# Binder design against an RNA-binding protein from Caballeronia choica

Target sequence: MADLWMGNVEPGTTDEEIKEFLIKYGFPPFDAIEHIEGDGSRPAVLLTFAGVGPEALRHLQPRVHDMFWKNHKINVQVMKDRSE

Starting minibinder sequence: NEEFEEESDEGLSESQQIKKSIKKQAYYGLPAIIKEAMKKGVSKYSSDEEIIDVIIEVMAEMAGMKDLSLYKEFFKENPKIRKRFISEVRRRQ

This is the structural model for those sequences.
């Protein structure tokens, strides 16, 4: 189980659009998504991948980090293990 | 050992950062790009220019980008990558 942070996603981007985007660059489909609010101008998502560990995400993360998607340069980070 | 190596965006203009993103898309997204281009009707019988025009359209659609100018510049500046896309379309049919 591992978590991926994706920041600076265009407002109004759907969960399915995010899933399809990542799959096109070699990610497995995520199993859960949490929307991270802030003030709503720069939404981010926290994605949970049940079948892979952080090392797998660290190999995939550079494929999409700092990529321009929907006119925004997205910020993609592999999260540390959950304390839960 | 011709893997894409990520460079820092430090000192790059926005257009340079977008072209770096396009290069990353071309490298890691090639199978998806070719699949979508073939759905749009390119084939081994299409001209080089027809193939690249559709590839650009597909890449821009995948990235949600409306302006094609930097994609056109990218392929002009990267003839080996251009040739690879043309070859992949013709090989895969």
């Amino acid at each position: 189980m591992a978590d991926l942070w994706m920041g600076n996603v265009e407002p109004g981007t759907t969960d399915e659009e995010i899933k399809e985007f990542l799959i096109k660059y070699g990610f497995p489909p995520f199993d859960a998504i949490e929307h991270i609010e802030g003030d709503g101008s720069r939404p981010a998502v926290l994605l949970t991948f049940a079948g892979v560990g952080p090392e797998a995400l660290r190999h995939l993360q550079p494929r999409v980090h700092d990529m321009f998607w929907k006119n925004h340069k997205i910020n993609v980070q592999v999260m540390k293990d959950r304390s839960e | 050992n011709e893997e894409f190596e990520e460079e820092s965006d430090e000192g790059l203009s926005e257009s340079q950062q977008i072209k770096k993103s396009i290069k990353k898309q071309a490298y890691y997204g090639l199978p998806a790009i070719i699949k979508e281009a073939m759905k749009k009707g390119v084939s081994k019988y299409s001209s080089d220019e027809e193939i690249i025009d559709v590839i650009i359209e597909v890449m821009a659609e995948m990235a949600g980008m409306k302006d094609l100018s930097l994609y056109k510049e990218f392929f002009k500046e990267n003839p080996k990558i251009r040739k690879r896309f043309i070859s992949e379309v013709r090989r895969r049919q």

All structures here are computed, so every effect on binding is a prediction rather than a measurement.

## Helix 1, helix 2 and the adjoining loops

The first design carries K35M, at a helix 1 lysine that has no stable contact with the target. It scores level with the starting binder, which remains the reference, the best design so far and the one on which the next is built. Met35 makes no lasting contact either.

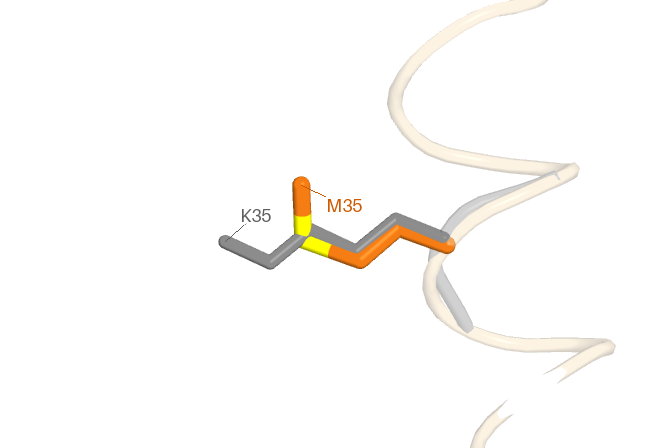
K35M, with the old side chain in gray and the new in orange; target residues, otherwise blue, are too distant to appear. Here and below, any dashes link polar atoms that lie close in one sampled model; the description keeps to bonds found in a majority of the models.

In G29Q+A63L+M65S, the binder's Gly29 starts out grazing target Lys24 and Tyr25, its Ala63 shares a backbone hydrogen bond with target Lys70, and its Met65 rests on target Asn71. The design scores far below the reference and cannot be placed reliably on the target. Added bulk at 29 or 63 may crowd the interface, or Ser65 may offer too little packing, but these effects cannot be separated.

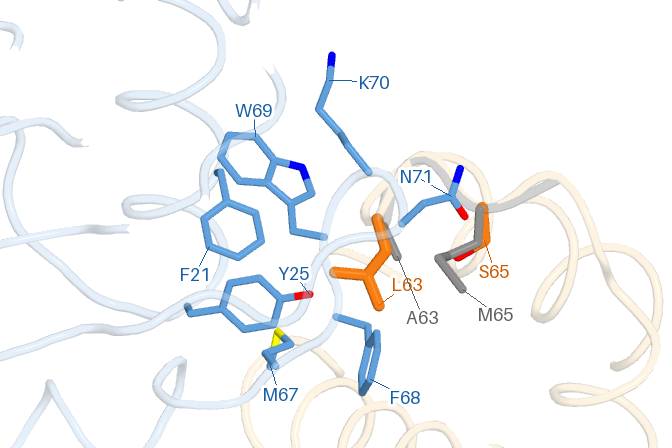
A63L and M65S, overlaid on the earlier pose, near target Phe68, Trp69, Lys70 and Asn71.

E6Q+D9K+K24S alters three charged binder residues. Glu6 brushes target Pro62 and His65, while Asp9 forms a salt bridge with target Lys73 and lies near the like-charged Asp66. Binder Lys24 hydrogen-bonds to the target backbone at Pro62 and His65 and lies against Arg63 and Met67. This combination also scores far below the reference, and no dependable binding mode emerges. Plausibly, a lysine at 9 repels target Lys73 and a serine at 24 is too short to reach the backbone carbonyls, though neither change is tested alone.

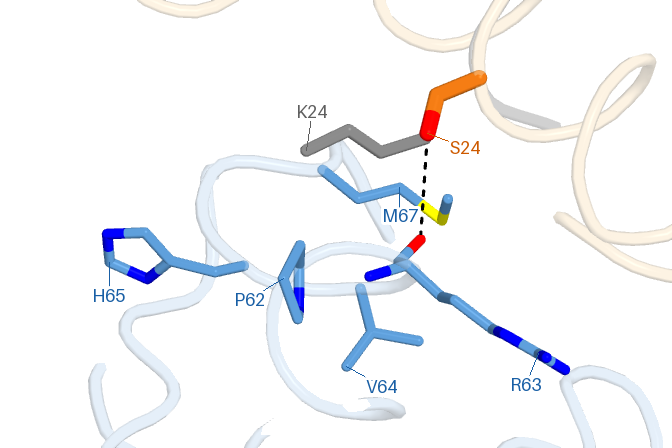
K24S beside target Pro62, Arg63, His65 and Met67.

## The N-terminal loop and helix 4

E7V replaces a loop glutamate that has no regular partner on the target. The design scores about the same as the reference. Val7 finds no partner either, suggesting that the charge here matters little.

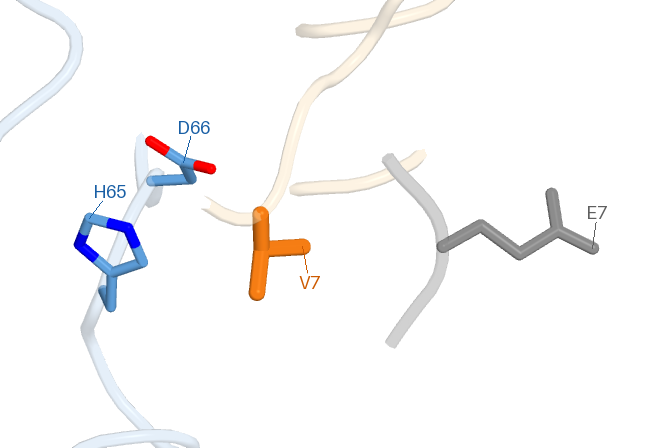
E7V, with the old binder overlaid on the new pose, near target His65 and Asp66.

S87N changes a helix 4 serine outside the interface and scores on a par with the reference. Asn87 also stays clear of the target, and the starting binder is retained.

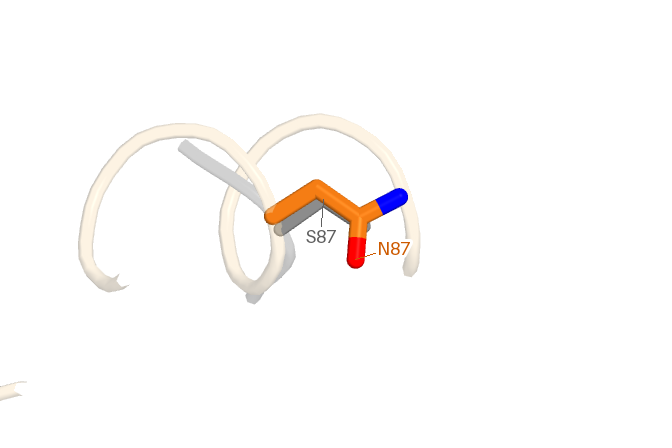
S87N, with no target residue near enough to draw.

## Around target Phe68, Lys70 and Lys73

Q17I changes a helix 1 glutamine that leans on target Phe68 and hydrogen-bonds to target Lys73. It scores below the reference. Ile17 still meets the aromatic ring, but a hydrocarbon side chain cannot accept a hydrogen bond from lysine, which is the likely cost.

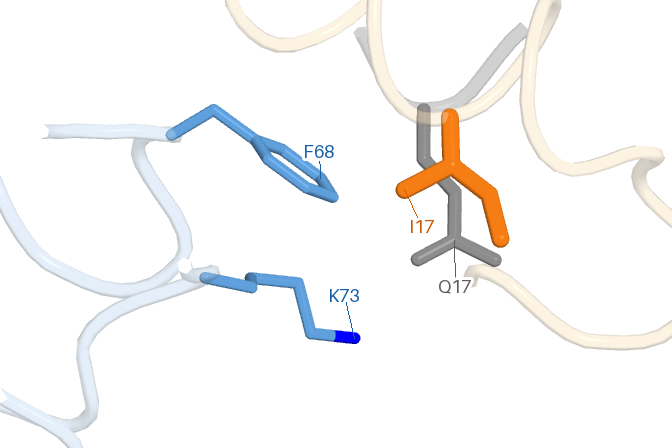
Q17I with target Phe68 and Lys73.

The next design is E7V+Y27I+M62G. Binder Glu7 and Tyr27 have no persistent contacts, whereas Met62, in helix 2, lies against target Lys24. The design scores above the reference and takes its place, so all three changes are carried forward.

Val7 and Ile27 remain unengaged, but Gly62 forms a backbone hydrogen bond with target Lys70. Binder Ala63 gains packing against target Phe68 and a backbone hydrogen bond with target Asn71, and binder Asp9 now touches target Asp66. In exchange, binder Lys24, Gln25 and Met65 lose their packing on target Met67, Tyr25 and Asn71, respectively. Replacing the methionine may let helix 2 settle against the target's loop, although the gain cannot be assigned to one change.

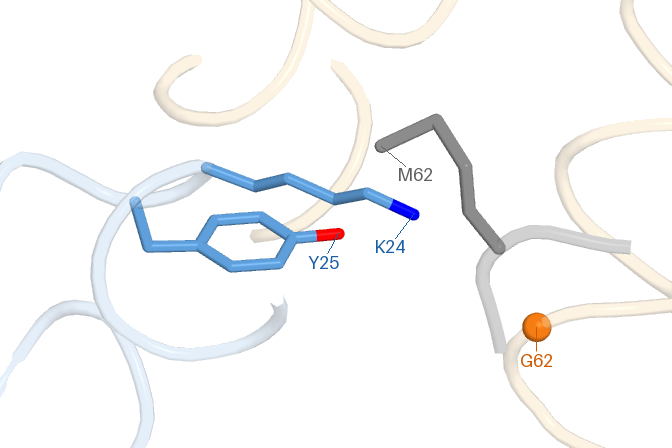
M62G beside target Lys24 and Tyr25.

Q17H returns to the binder glutamine that contacts target Phe68 and Lys73. This design scores below the new reference. His17 keeps the packing but lacks the hydrogen bond, and binder Asp9 no longer rests on target Asp66. Taken with the isoleucine result, this suggests that position 17 needs a hydrogen-bond acceptor with the reach and geometry of glutamine.

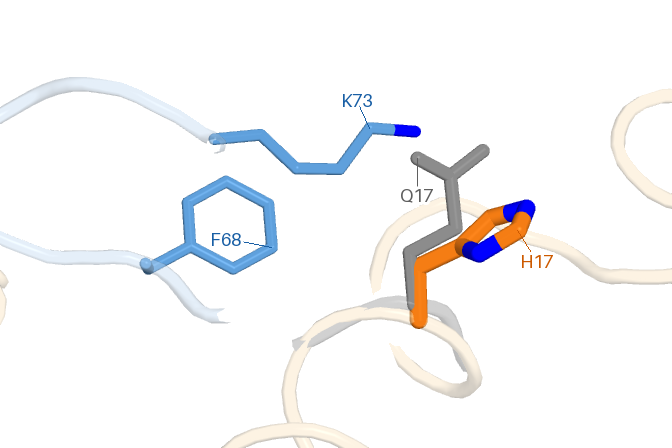
Q17H with target Phe68 and Lys73.

## The target strand at Met67 and Phe68

S21W replaces a helix 1 serine that nestles against target Met67 and Phe68 and hydrogen-bonds to the backbone of the latter. The result scores far below the reference, with no credible placement on the target. An indole ring probably cannot fit where the helix runs so close to the strand, and the serine's hydroxyl is lost as well.

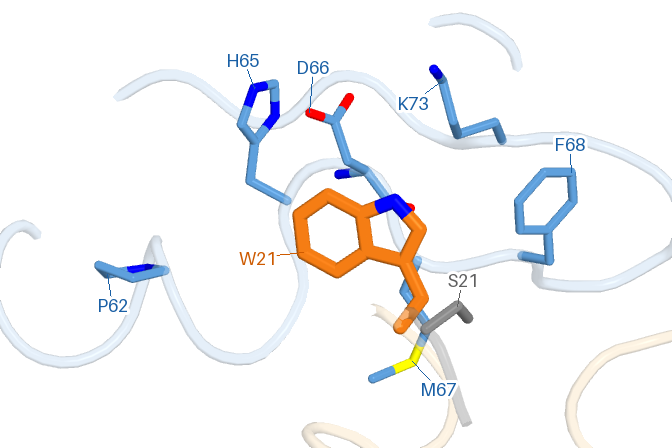
S21W, overlaid on the earlier pose, among target His65, Asp66, Met67 and Phe68.

E6Y+S21Y+Y28E changes the same serine along with binder Glu6, which sits near the like charge of target Asp66, and binder Tyr28, which lies against target Tyr25 and Arg63. Again the design scores far below the reference, and its position on the target is uncertain. Tyrosine at 21 would hold its hydroxyl much farther out than serine does, and glutamate at 28 gives up an aromatic packing surface. Either could contribute.

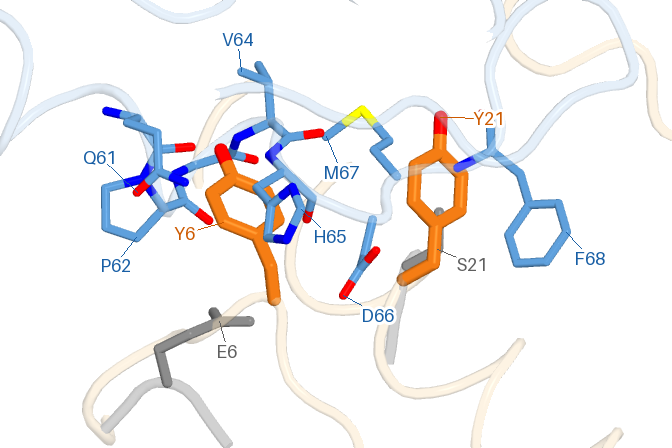
S21Y and E6Y, overlaid on the earlier pose, along target residues Gln61 to Phe68.

In S21G+A63E+M65F, the serine on the strand is changed together with binder Ala63 and Met65. Both touch target Phe68 in the reference, and Ala63 also bonds backbone to backbone with target Lys70 and Asn71. The design scores far below the reference and yields no trustworthy complex. Glycine cannot crowd the strand, but it lacks the hydroxyl and tends to weaken helices, while Glu63 and Phe65 may disturb the fit around the target's ring. All three replacements of Ser21 are consistent with a need for a small hydrogen-bonding residue, though only tryptophan is tested alone.

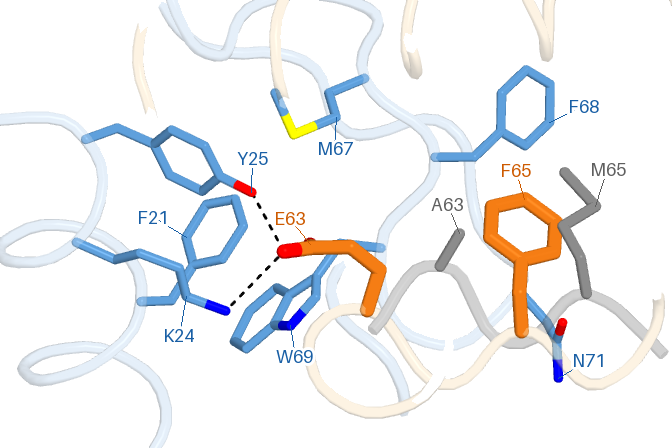
A63E and M65F near target Phe21, Tyr25, Phe68 and Asn71.

## The binder's outer surface and the interface rim

D48E lengthens an acidic helix 2 side chain that does not engage the target. The design scores level with the reference and is not kept. Glu48 preserves the charge and likewise has no target partner.

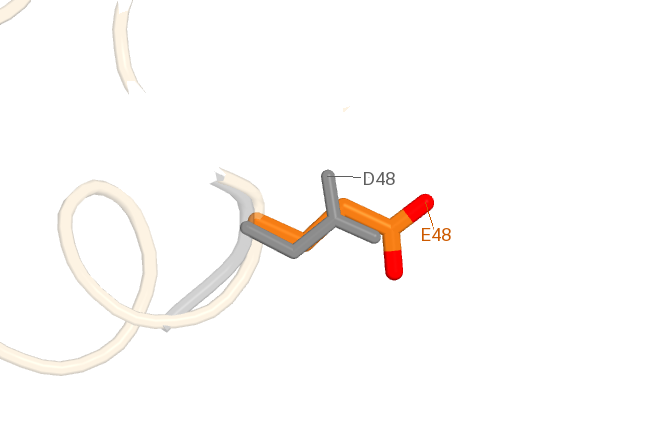
D48E, with no target residue within drawing distance.

E50K reverses the charge of another helix 2 residue without a stable contact. It too scores about even with the reference, which stands. Lys50 gains no contact, so the sign of the charge here seems unimportant.

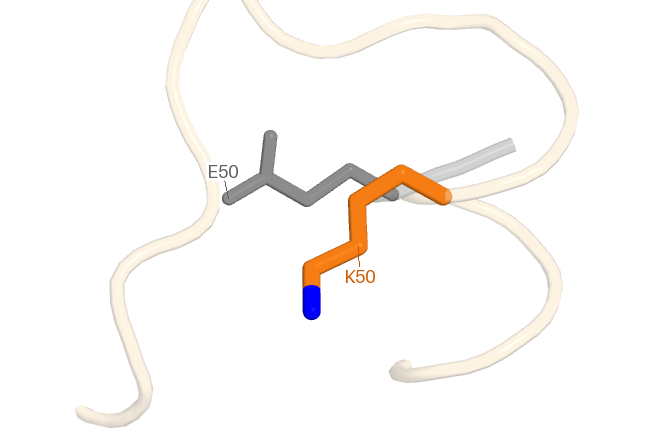
E50K, with no target residue close enough to show.

N1G+F4E+S46L alters three binder loop residues, none in sustained contact with the target. The design scores below the reference. The new residues are equally unengaged, so the contacts do not explain the drop.

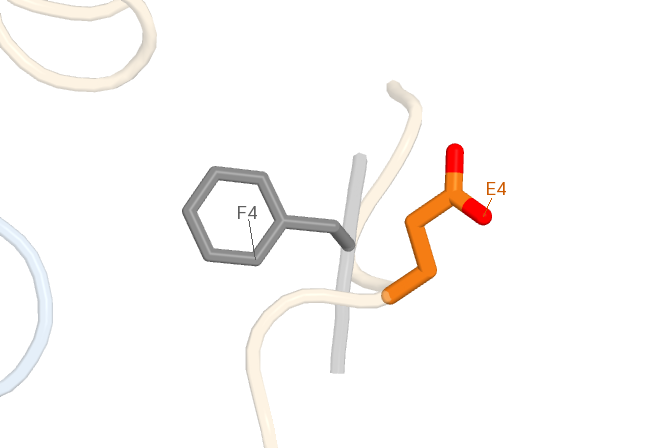
F4E, with no target residue near enough to appear.

A32G removes a helix 1 methyl group that rests on target Lys24. The design scores much the same as the reference, and alanine stays. Gly32 loses the contact, which therefore appears to add little to predicted binding.

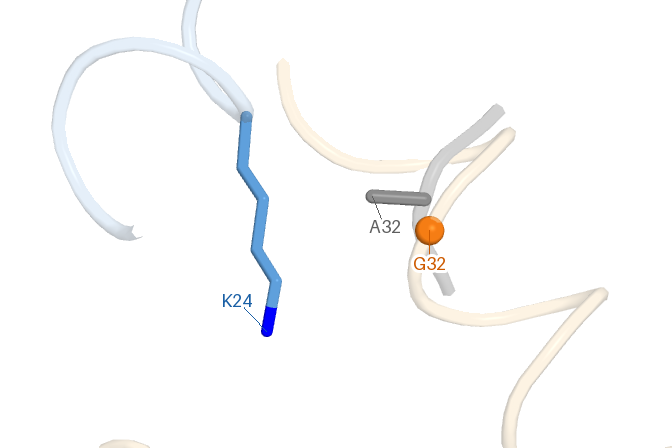
A32G beside target Lys24.

K35M is now made on the current reference, where binder Lys35 still has no regular target partner. This time it scores above the reference and is carried forward. Met35 makes no stable contact, so the interface offers no direct explanation. The same change was neutral in the starting binder, which suggests that its effect depends on the surrounding sequence.

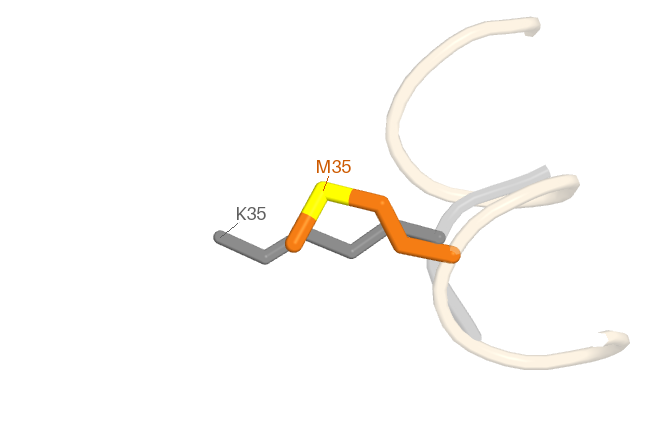
K35M, with the target too distant to be drawn.

## The target helices at Pro62 and Tyr25

K24M replaces the binder lysine that hydrogen-bonds to the backbone of target Pro62 and His65. The design scores far below the reference. Met24 lies against target Arg63, but the hydrogen bonds are gone. Because methionine offers a similar flexible chain without the ammonium group, that group's bonds to the carbonyls are probably what matters, a reading that also fits the earlier design containing K24S.

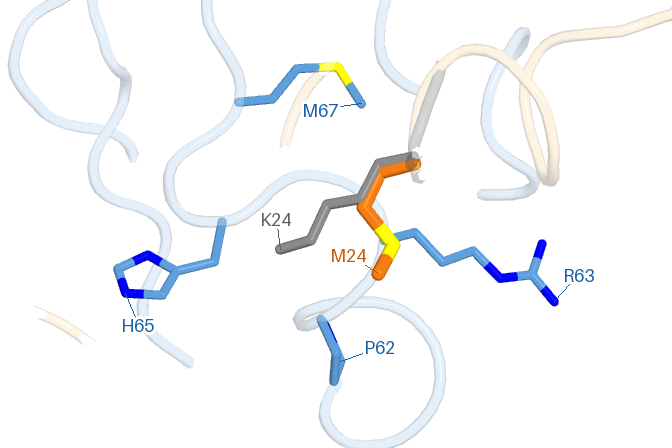
K24M with target Pro62, Arg63, His65 and Met67.

G62E puts a side chain back on the helix 2 glycine whose backbone bonds to target Lys70. The design scores above the reference and replaces it. Glu62 keeps that bond, packs against target Phe21 and Tyr25, hydrogen-bonds to that tyrosine and forms a salt bridge with target Lys24. Glutamate seems to suit this mixed patch because its methylene groups can meet the rings while its carboxylate pairs with the polar groups, a combination neither methionine nor glycine provides.

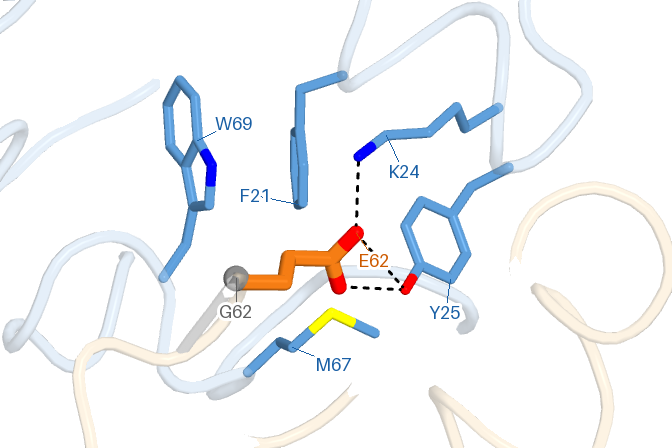
G62E among target Phe21, Lys24, Tyr25, Met67 and Trp69.

## The interface as a whole

The best design carries E7V+Y27I+K35M+M62E relative to the start, with position 62 reached by way of glycine. It scores far above the starting binder, and its interface is predicted with confidence.

Final sequence: NEEFEEVSDEGLSESQQIKKSIKKQAIYGLPAIIMEAMKKGVSKYSSDEEIIDVIIEVMAEEAGMKDLSLYKEFFKENPKIRKRFISEVRRRQ

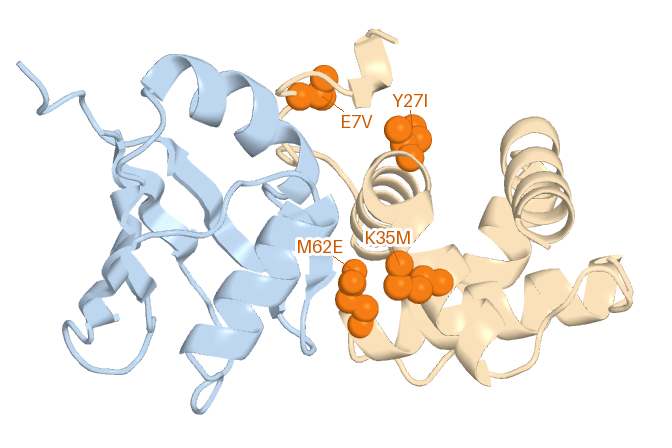
The final complex, with the target in pale blue, the binder in pale orange and side chains that differ from the start as orange spheres.

The predictions favor a binder whose helix 1 presents precisely placed polar groups: glutamine at 17 for target Lys73, a small serine at 21 for the backbone of target Phe68, and lysine at 24 for the backbone of target Pro62 and His65. On helix 2 they favor glutamate at 62, facing target Phe21, Lys24 and Tyr25, and probably a small residue such as alanine at 63, whose backbone pairs with target Lys70 and Asn71.

Other modelled contacts support this core, although none is tested in isolation. Binder Ile18 and Met65 give hydrophobic cover to target Phe68, binder Gln25 meets target Met67, the ring of binder Tyr28 spans target Tyr25 and Arg63, and binder Asp9 pairs with target Lys73.

The predictions disfavor bulk at 21 and any change that keeps packing at 17 or 24 while giving up hydrogen bonds. Less certainly, since the evidence comes from combined changes, they also disfavor a positive charge at 9, an acid at 28 and larger residues at 29 or 63. Single changes away from the interface are mostly neutral, but such positions can shift predicted binding in either direction and are worth checking again in each new background.